Interviewer: The target is a transcription factor zinc-finger domain-containing protein from Myxococcia: MDCPRCSVELNEIAHEDSAVQRCAECGGIWVGDAADLNKVLLHANLPALSALGGYVNADEISGMCPACNVDLVVVEGGEKRSLAYDTCESCGGIWVDGTEDEPAAELDWKGATSQVVAFFKAFAKKK

The starting antibody Fv, with heavy (HC) and light (LC) chains each numbered sequentially, is: VH: QVQLVQSGAEVKKPGASVKVSCKASGYKFTSYSINWVRQAPGQGLEWMGEIFPFDGITYYDEKFQGRVTMTRDTSISTAYMELSRLRSDDTAVYYCARGMYIGMFIPDYWGQGTTVTVSS VL: DIQMTQSPSFLSASVGDRVTITCRASQSISKNLAWYQQKPEKAPKRLIYKASKLDSGVPSRFSGSGSGTEFTLTISSLQPEDFATYYCQQAYERPWTFGQGTKLEIK

The predicted pose of the binder on its target:
């Protein structure tokens, strides 16, 4: 699986029967299973994806699905629709871009899921 | 592979209810939505609503609000659609179809359909 | 609600013909449109998604185009197995809505 931004190989971070993929170059995270993402969101007292909302921008091409050979679809949200994640229309996987503030030195489940939770906390705020 | 298998045909009288089942296999049931679409004889396709099996959240077309109930049992990977206070114009084939979890409905897999006939 | 209007409602054509079916949305849906083929007593089969992307296993004689409010499905050289009803469907917002269908008859 390759990063949709950097084209480098993603690093798998597994925990029990769940896994995410992380790019060591940009810090972006791929969650290939929507049920795994929903578990993470609900544990953090966030809505599951079905209730999270967002605005699909199908005109924007944002990269290739790491698991499927198709374009990703952009979903916009947060204050003034300033935040976006990508999703695959074929498999339903989700890409969250990394932050540039700090390279994530840790490649464990807690670090990766905390990054995803922080993004979706901001994404869920519409004011 | 991915398969949606629906319950058999039903004949009902006006005023009754019908409950159609849709058993999913070949994929992780809680990772996708289940949508219900009906088709009256000689007519087009009509979206009725959807359920998200992970948390049970539903969205119904306003036309069916108050008459339709969609549920699921994740232990047997099965979704259900119940339509109450049946009328003769509810005679149709009822399909379940798999959709994306993020609220984009572009069904890639359909059940075989369940014929419901409402007649006195 | 977004209304989807197909034209024509019925189409009669010969094997080898080029066939075009049009779908119009009541508001912009960007490229959030799918095309389905349905044969008698069968569930619909997805042919095209995102207006122009062919599903796996769909013959290359099928193509889709359009964005915004106007979309077309084209069959470049009609085959006997293409006798069916075709539906467009918008995937932009709930409630998800279909066109009324185009019945394609082969002479």
């Amino acid at each position: 699986m390759d990063c949709p931004r950097c084209s480098v190989e993603l690093n798998e971070i597994a925990h029990e029967d769940s896994a995410v993929q992380r790019c060591a170059e940009c810090g972006g995270i791929w969650v290939g299973d929507a049920a795994d993402l929903n578990k993470v969101l609900l544990h953090a007292n966030l809505p599951a994806l079905s209730a999270l909302g967002g605005y699909v921008n199908a005109d924007e091409i944002s990269g290739m699905c790491p698991a499927c050979n198709v374009d990703l679809v952009v979903v916009e949200g947060g204050e003034k629709r300033s935040l976006a994640y990508d999703t695959c229309e074929s498999c339903g996987g989700i890409w969250v871009d990394g932050t540039e503030d700090e390279p994530a030195a840790e490649l464990d489940w807690k670090g990766a899921t905390s990054q995803v939770v922080a993004f979706f906390k901001a994404f869920a705020k519409k004011k | 592979q991915v398969q949606l298998v629906q319950s058999g045909a039903e004949v009902k009288k006006p005023g009754a209810s019908v409950k159609v089942s849709c058993k999913a296999s070949g994929y992780k049931f809680t990772s996708y939505s289940i949508n219900w679409v009906r088709q009256a004889p000689g007519q087009g396709l009509e979206w009725m609503g959807e359920i998200f099996p992970f948390d049970g959240i539903t969205y119904y077309d306003e036309k069916f609000q108050g008459r339709v109930t969609m549920t699921r049992d994740t232990s047997i990977s099965t979704a259900y659609m119940e339509l109450s206070r049946l009328r003769s114009d509810d005679t149709a084939v009822y399909y379940c179809a798999r959709g994306m979890y993020i609220g984009m409905f572009i069904p890639d897999y359909w059940g075989q359909g369940t014929t419901v006939t409402v007649s006195s | 609600d977004i209304q989807m209007t197909q034209s024509p409602s019925f189409l009669s054509a010969s094997v080898g013909d080029r066939v075009t079916i049009t779908c119009r949305a009541s508001q912009s849906i960007s490229k959030n449109l799918a095309w389905y083929q349905q044969k008698p007593e069968k569930a619909p089969k997805r042919l095209i998604y995102k207006a122009s992307k062919l599903d796996s296993g769909v013959p290359s004689r099928f193509s889709g185009s359009g964005s915004g409010t106007e979309f077309t499905l084209t069959i470049s050289s009609l085959q006997p197995e293409d006798f069916a009803t075709y539906y467009c469907q918008q995937a932009y917002e709930r409630p998800w809505t279909f066109g009324q269908g185009t019945k394609l008859e082969i002479k």

Designer: Every structure and binding outcome here is computed, not measured.

Interviewer: The first trial combines HC Ser31Arg, HC Asp55Asn, HC Met100Trp and LC Ser30Thr. HC Ser31, HC Asp55 and LC Ser30 hydrogen-bond to target Asp33, Ser50 and Asp59 respectively, while HC Met100 rests against target Glu89. Does binding drop?

Designer: Yes, predicted binding drops sharply, and the start remains the running best. No reliable pose emerges. Disturbing several hydrogen bonds may be costly, but no single swap can be blamed.

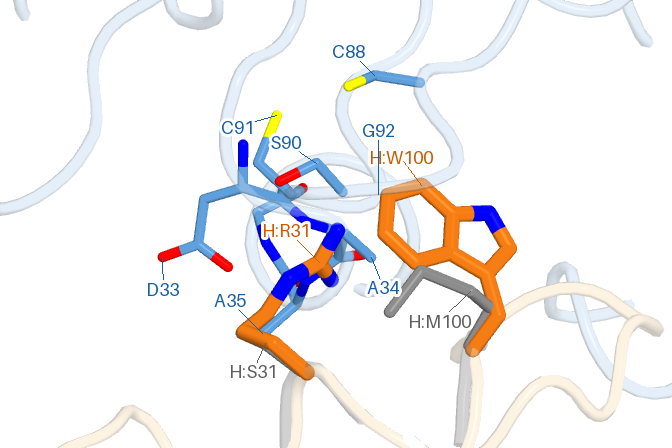
HC Ser31Arg and Met100Trp overlaid on the earlier pose, old side chains gray and new ones orange, with target residues including Asp33, Asp36 and Cys91 in blue. Dashes in these pictures mark polar contacts in a single prediction; the description keeps to bonds found in a majority of the models.

Interviewer: HC Ser31Asn alone replaces the serine bonded to target Asp33. How would you characterise its effect?

Designer: Neutral: predicted binding is about the same, so serine stays. Asparagine keeps that bond, touches target Ala34 and hydrogen-bonds to the backbone of target Ala35, while LC Tyr49 gains contact with target Glu89. However, HC Lys28 loses its salt bridge to target Asp36, perhaps cancelling the gains.

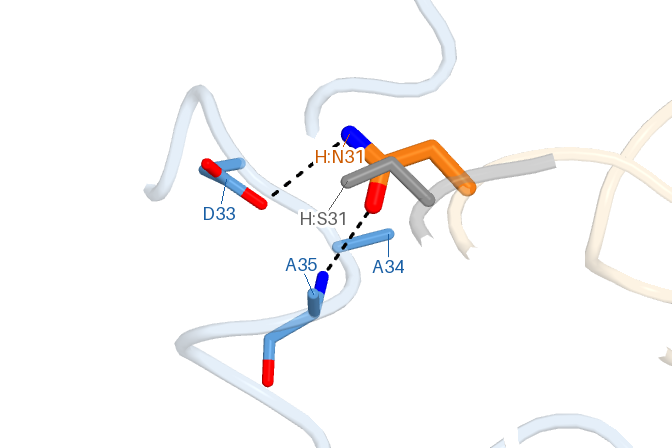
HC Ser31Asn beside target Asp33, Ala34 and Ala35.

Interviewer: Does HC Ser31Tyr, replacing the same serine, favour binding or disfavour it?

Designer: Disfavours it, in the prediction, and the pose is uncertain. Since serine and asparagine both fit, the space beside target Asp33 probably suits a compact polar group better than a ring.

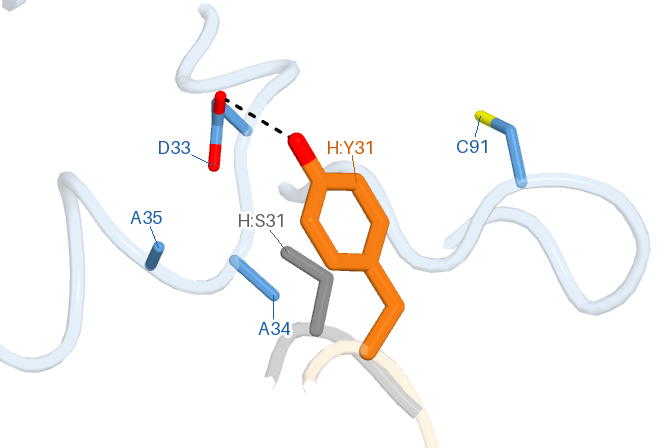
HC Ser31Tyr near target Asp33, Ala34, Ala35 and Cys91.

Interviewer: What's the verdict on HC Ile57Leu, HC Met100Val, HC Ile102Pro and LC Asn32Leu together? HC Ile57 grazes target Ser50 and Ala51, HC Met100 meets target Glu89, HC Ile102 lies against target Tyr85, Thr87 and Ile94, and LC Asn32 skims target Val56 and Ala58.

Designer: Favourable: predicted binding improves, and all four enter the running best. HC Leu57 settles against target Ser50 and Ala51, and LC Leu32 against target Val56 and Ala58. HC Val100 reaches target Gly92 as well as Glu89. HC Pro102 retains only target Thr87, and LC Lys50 loses its packing against target Glu89. Closer nonpolar fit may outweigh those losses, though the credit belongs to the set.

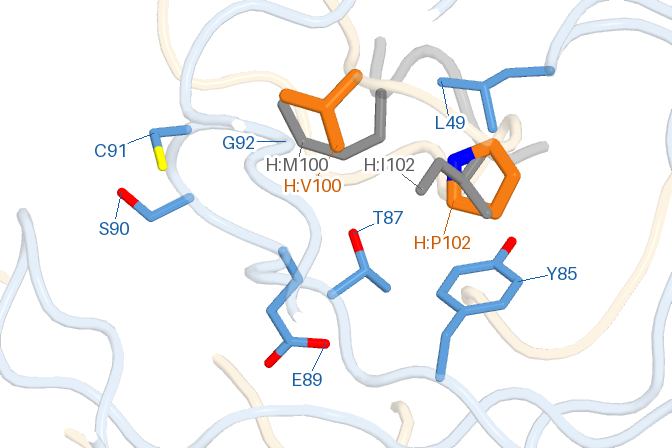
HC Met100Val and Ile102Pro with target Tyr85, Thr87, Glu89 and Gly92.

Interviewer: Now take HC Ser31Tyr, Leu57Phe, Pro102Trp and Met104Trp. On the target, the serine bonds to Asp33, the leucine meets Ser50 and Ala51, the proline Thr87, and the methionine Glu89. Does binding fall?

Designer: Yes, it is predicted to fall steeply, with no dependable pose. So many large rings may crowd the interface, although HC Ser31Tyr is already harmful alone.

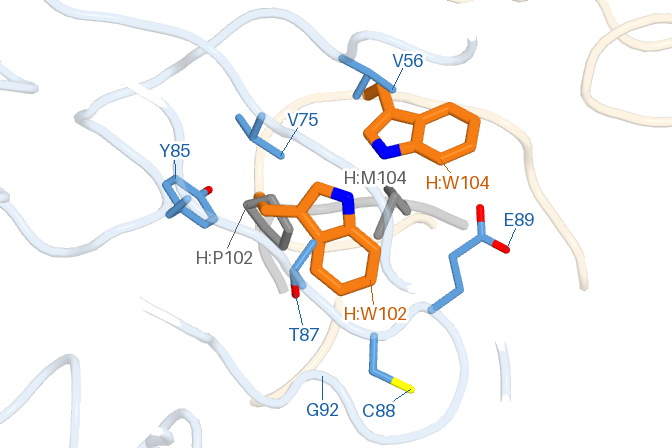
HC Pro102Trp and Met104Trp among target Val56, Tyr85, Thr87 and Glu89.

Interviewer: LC Tyr49Met changes a framework residue that only brushes target Val70 and Glu89. What is its effect?

Designer: Neutral: modelled binding is essentially unaltered, and tyrosine stays. Methionine brushes the same residues, so there seems little to gain or lose.

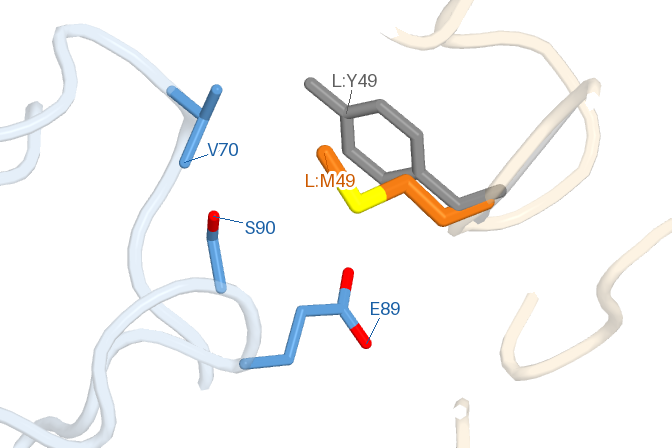
LC Tyr49Met near target Val70, Glu89 and Ser90.

Interviewer: HC Phe52 leans on target Ser50. Does HC Phe52Tyr help binding or hinder it?

Designer: Neither, it seems from the prediction, so phenylalanine stays. Tyrosine makes the same contact, suggesting that its hydroxyl adds little.

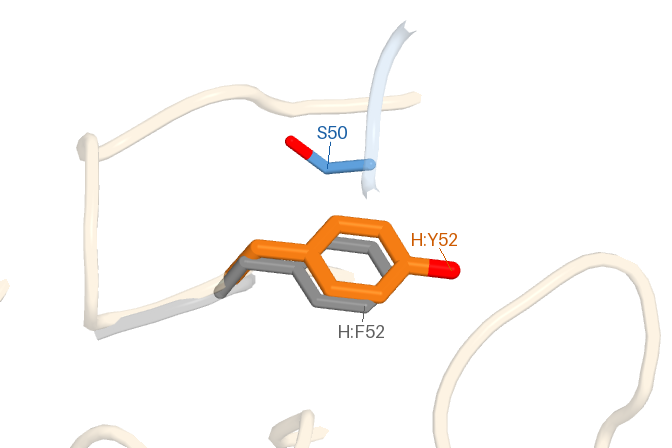
HC Phe52Tyr beside target Ser50.

Interviewer: What's the verdict on HC Lys28Arg, Ser31Arg, Val100Asn and Pro102Arg? The lysine forms salt bridges with target Asp33 and Asp36, touches target Ala35 and sits near target Lys39. The serine bonds to target Asp33, the valine meets target Glu89 and Gly92, and the proline meets target Thr87.

Designer: Unfavourable, with far weaker predicted binding and no trustworthy pose. Acidic neighbours might seem to invite arginines, but their bulk and the loss of nonpolar packing could outweigh the attraction. The individual effects can't be separated here.

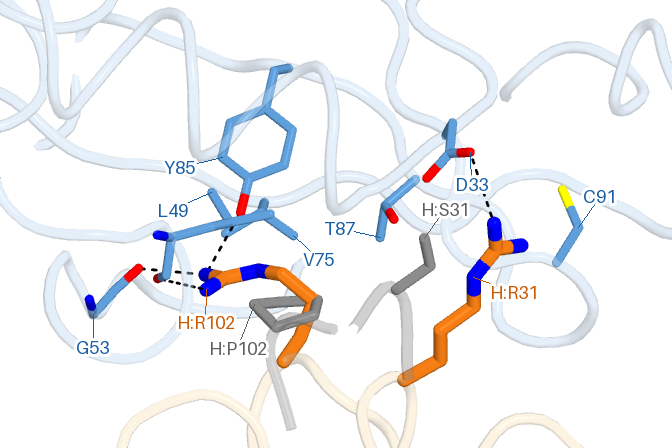
HC Pro102Arg and Ser31Arg with target Asp33, Tyr85, Thr87 and Cys91.

Interviewer: Consider HC Phe54Tyr, HC Val100Arg, HC Met104Gln and LC Lys50Phe. HC Phe54 nestles against target Ala35, Asn38, Lys39 and Leu42. HC Val100 and Met104 meet target Glu89, the valine also reaching target Gly92, while LC Lys50 skims target Asp71, Leu72, Val73 and Glu89. Does binding drop?

Designer: Yes, computed binding drops a long way, leaving no clear pose. Making several hydrophobic contacts more polar at once is a plausible cause.

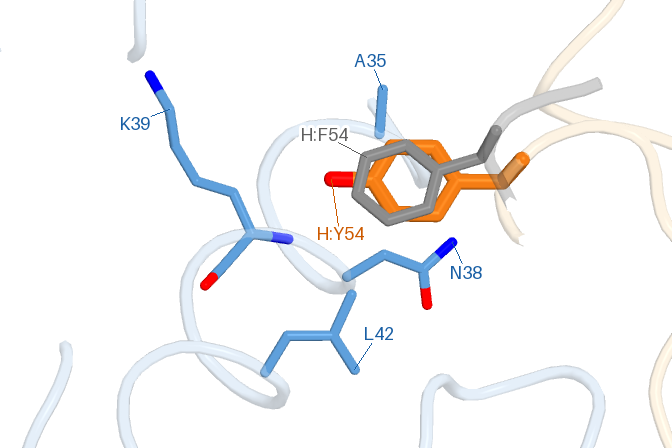
HC Phe54Tyr with target Ala35, Asn38, Lys39 and Leu42.

Interviewer: Characterise HC Met104Gln by itself, replacing the methionine against target Glu89.

Designer: Neutral: predicted binding hardly moves, and methionine stays. Glutamine only grazes target Val56, Val73, Thr87 and Glu89, so close packing here appears dispensable. This swap alone doesn't account for the previous result.

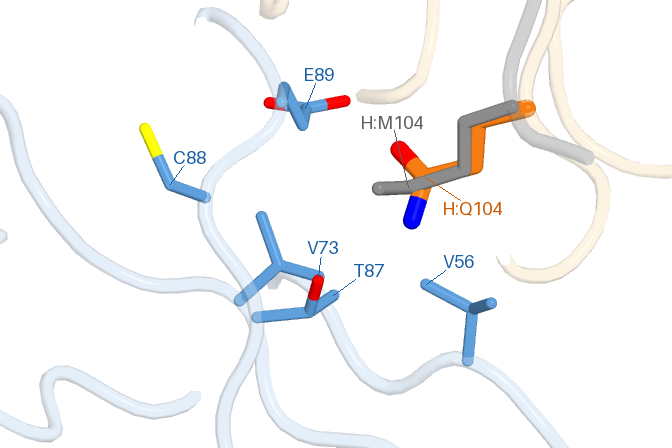
HC Met104Gln near target Val56, Val73, Thr87 and Glu89.

Interviewer: HC Phe52Ile removes the ring resting on target Ser50. Does that favour binding or disfavour it?

Designer: Strongly disfavours it in the model. Isoleucine still touches target Ser50, but HC Leu57 loses its packing against target Ser50 and Ala51, and HC Val100 loses target Gly92, although LC Lys50 regains target Glu89. With tyrosine tolerated, I infer that a flat ring supports the surrounding fit.

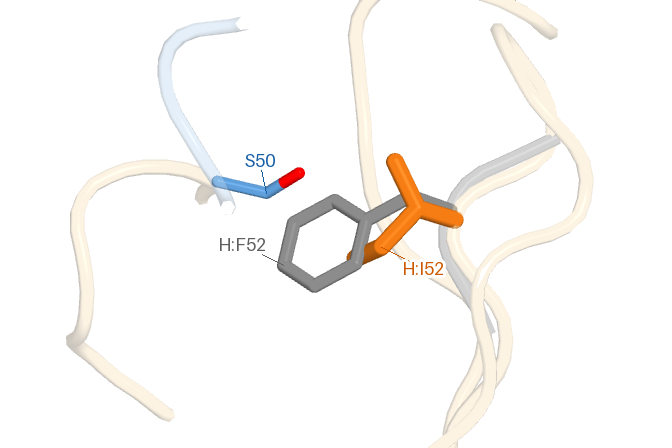
HC Phe52Ile beside target Ser50.

Interviewer: What's the verdict on HC Lys28Arg alone? The lysine pairs with target Asp33 and Asp36 and touches target Ala35, close to the positive charge of target Lys39.

Designer: Favourable: predicted binding improves, and arginine joins the running best. It keeps the same contacts and the same positive neighbour, while HC Met104 gains contact with target Val73. Its broad guanidinium group may engage the aspartates better, but the contacts don't establish that.

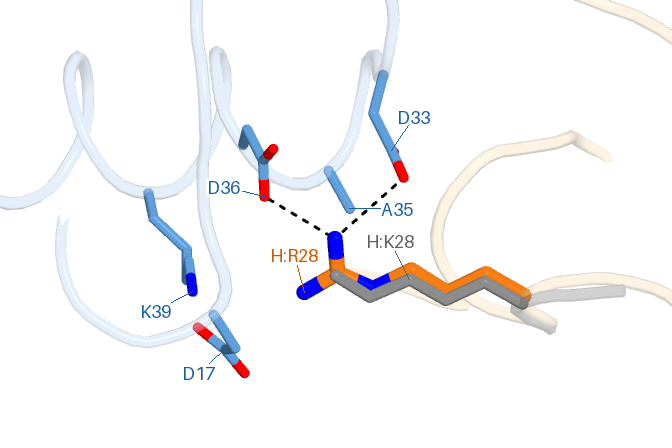
HC Lys28Arg with target Asp33, Ala35, Asp36 and Lys39.

Interviewer: HC Thr30 scarcely reaches target Ala35. Does binding drop with HC Thr30Ile?

Designer: No, it is predicted to climb, and the swap is carried into the running best. Isoleucine sits against target Ala35, probably because a larger, nonpolar side chain better covers the alanine's methyl group.

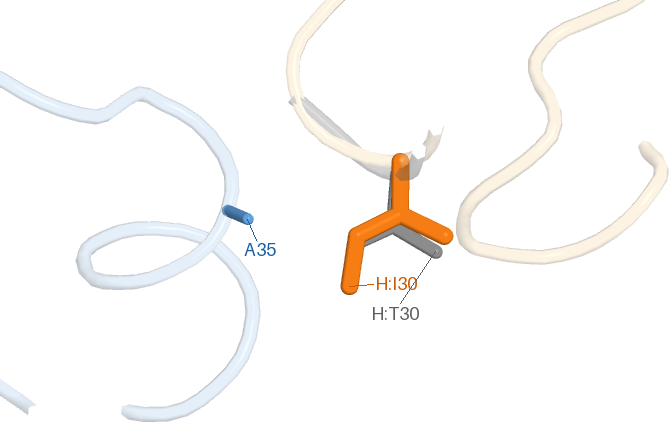
HC Thr30Ile beside target Ala35.

Interviewer: What is the effect of HC Phe52Pro, HC Asp55Arg, HC Leu57Val and LC Tyr49Met? The old HC residues all contact target Ser50, the aspartate through a hydrogen bond. HC Leu57 also meets target Ala51, and LC Tyr49 now rests against target Glu89.

Designer: Unfavourable: predicted binding suffers badly, and the pose is unresolved. The HC swaps may dismantle the cluster around target Ser50, including its aromatic ring.

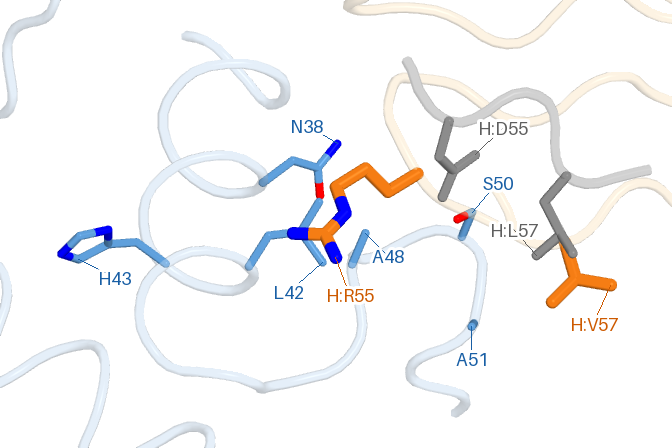
HC Asp55Arg and Leu57Val overlaid on the earlier pose, near target Leu42, Ala48, Ser50 and Ala51.

Interviewer: Does HC Phe52Asn, exchanging the ring against target Ser50 for an amide, help or hurt?

Designer: It hurts predicted binding greatly. Asparagine touches target Ser50 and hydrogen-bonds to it, but HC Asp55 loses its own bond there. Trading one hydrogen bond for another apparently can't make up for the missing ring.

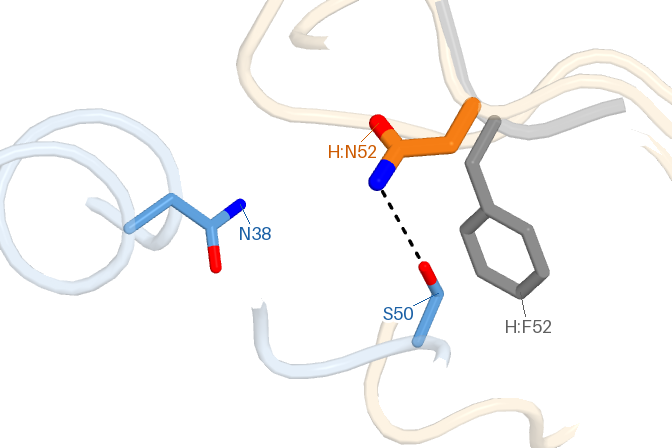
HC Phe52Asn near target Asn38 and Ser50.

Interviewer: LC Ser30 hydrogen-bonds to target Asp59. What's the verdict on LC Ser30Tyr?

Designer: Unfavourable, with weaker binding predicted. Tyrosine lies against target Asp59 without the bond. Its hydroxyl probably extends too far, and a ring is a poor partner for a carboxylate.

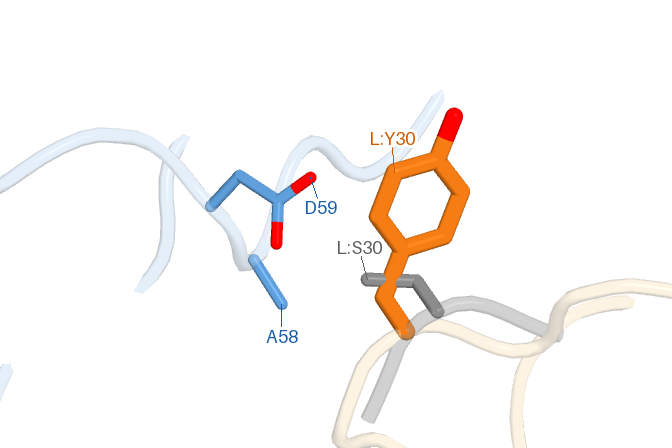
LC Ser30Tyr beside target Ala58 and Asp59.

Interviewer: Judge HC Ile30Val, Phe54Thr, Arg98Leu and Met104Tyr together. On the target, the isoleucine meets Ala35, the phenylalanine covers Ala35, Asn38, Lys39 and Leu42, the arginine grazes Ser90, and the methionine meets Glu89. Does binding drop?

Designer: Yes, predicted binding drops heavily, so the running best stands. Smaller side chains at HC 30 and 54 may uncover the target's helix, but without a credible pose that remains a guess.

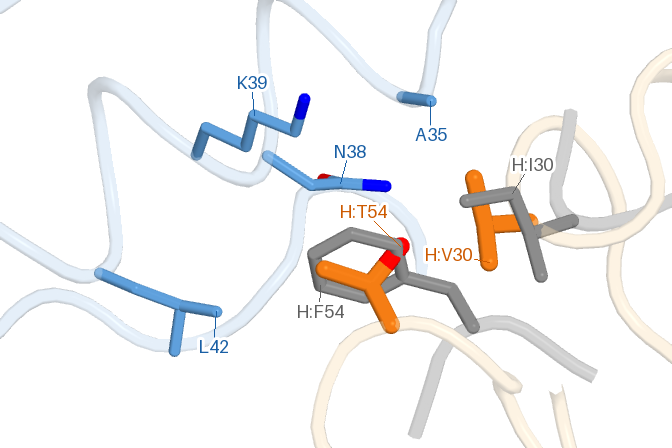
HC Phe54Thr and Ile30Val with target Ala35, Asn38, Lys39 and Leu42.

Interviewer: Which design is best overall?

Designer: The one carrying HC Lys28Arg, Thr30Ile, Ile57Leu, Met100Val and Ile102Pro, plus LC Asn32Leu. It is predicted to bind far better than the start: VH: QVQLVQSGAEVKKPGASVKVSCKASGYRFISYSINWVRQAPGQGLEWMGEIFPFDGLTYYDEKFQGRVTMTRDTSISTAYMELSRLRSDDTAVYYCARGVYPGMFIPDYWGQGTTVTVSS VL: DIQMTQSPSFLSASVGDRVTITCRASQSISKLLAWYQQKPEKAPKRLIYKASKLDSGVPSRFSGSGSGTEFTLTISSLQPEDFATYYCQQAYERPWTFGQGTKLEIK

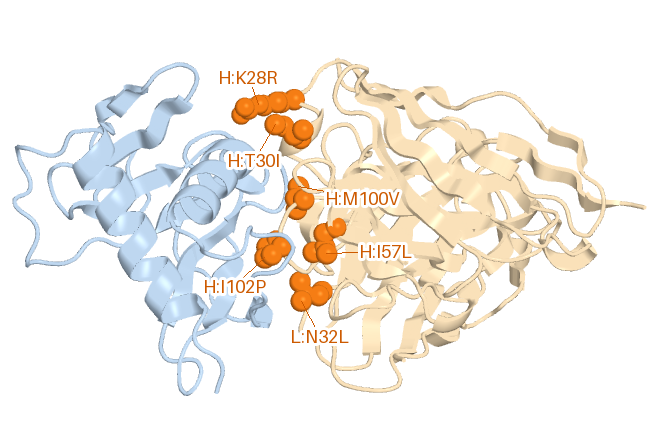
The final complex, with the target pale blue, the binder pale orange and side chains that differ from the start as orange spheres.

Interviewer: What does this target want from a binder?

Designer: The predictions favour arginine at HC 28 against target Asp33 and Asp36, and isoleucine at HC 30 against target Ala35, each helpful as a single swap. They favour an aromatic ring at HC 52 beside target Ser50, and small hydrogen-bonding residues at HC 31 and LC 30, facing target Asp33 and Asp59 respectively. Leucines at HC 57 and LC 32, with HC Val100 and Pro102, are supported only as a group.

The modelled interface also rests on HC Phe54 along the target's helix, HC Tyr101 against target Ala34, Leu49 and Ser50, and hydrogen bonds from HC Asp55 and Tyr59 to target Ser50 and from HC Tyr32 to target Cys91. LC Lys50 and Lys53 form salt bridges with target Glu89 and Asp71 respectively. No trial isolates these positions, so their needs are less certain.

The predictions disfavour tyrosine at HC 31 or LC 30, losing the ring at HC 52, and combinations that crowd in large rings or put arginine at HC 31, 55, 100 or 102. Overall, they favour closer nonpolar packing that leaves the existing hydrogen bonds and salt bridges in place.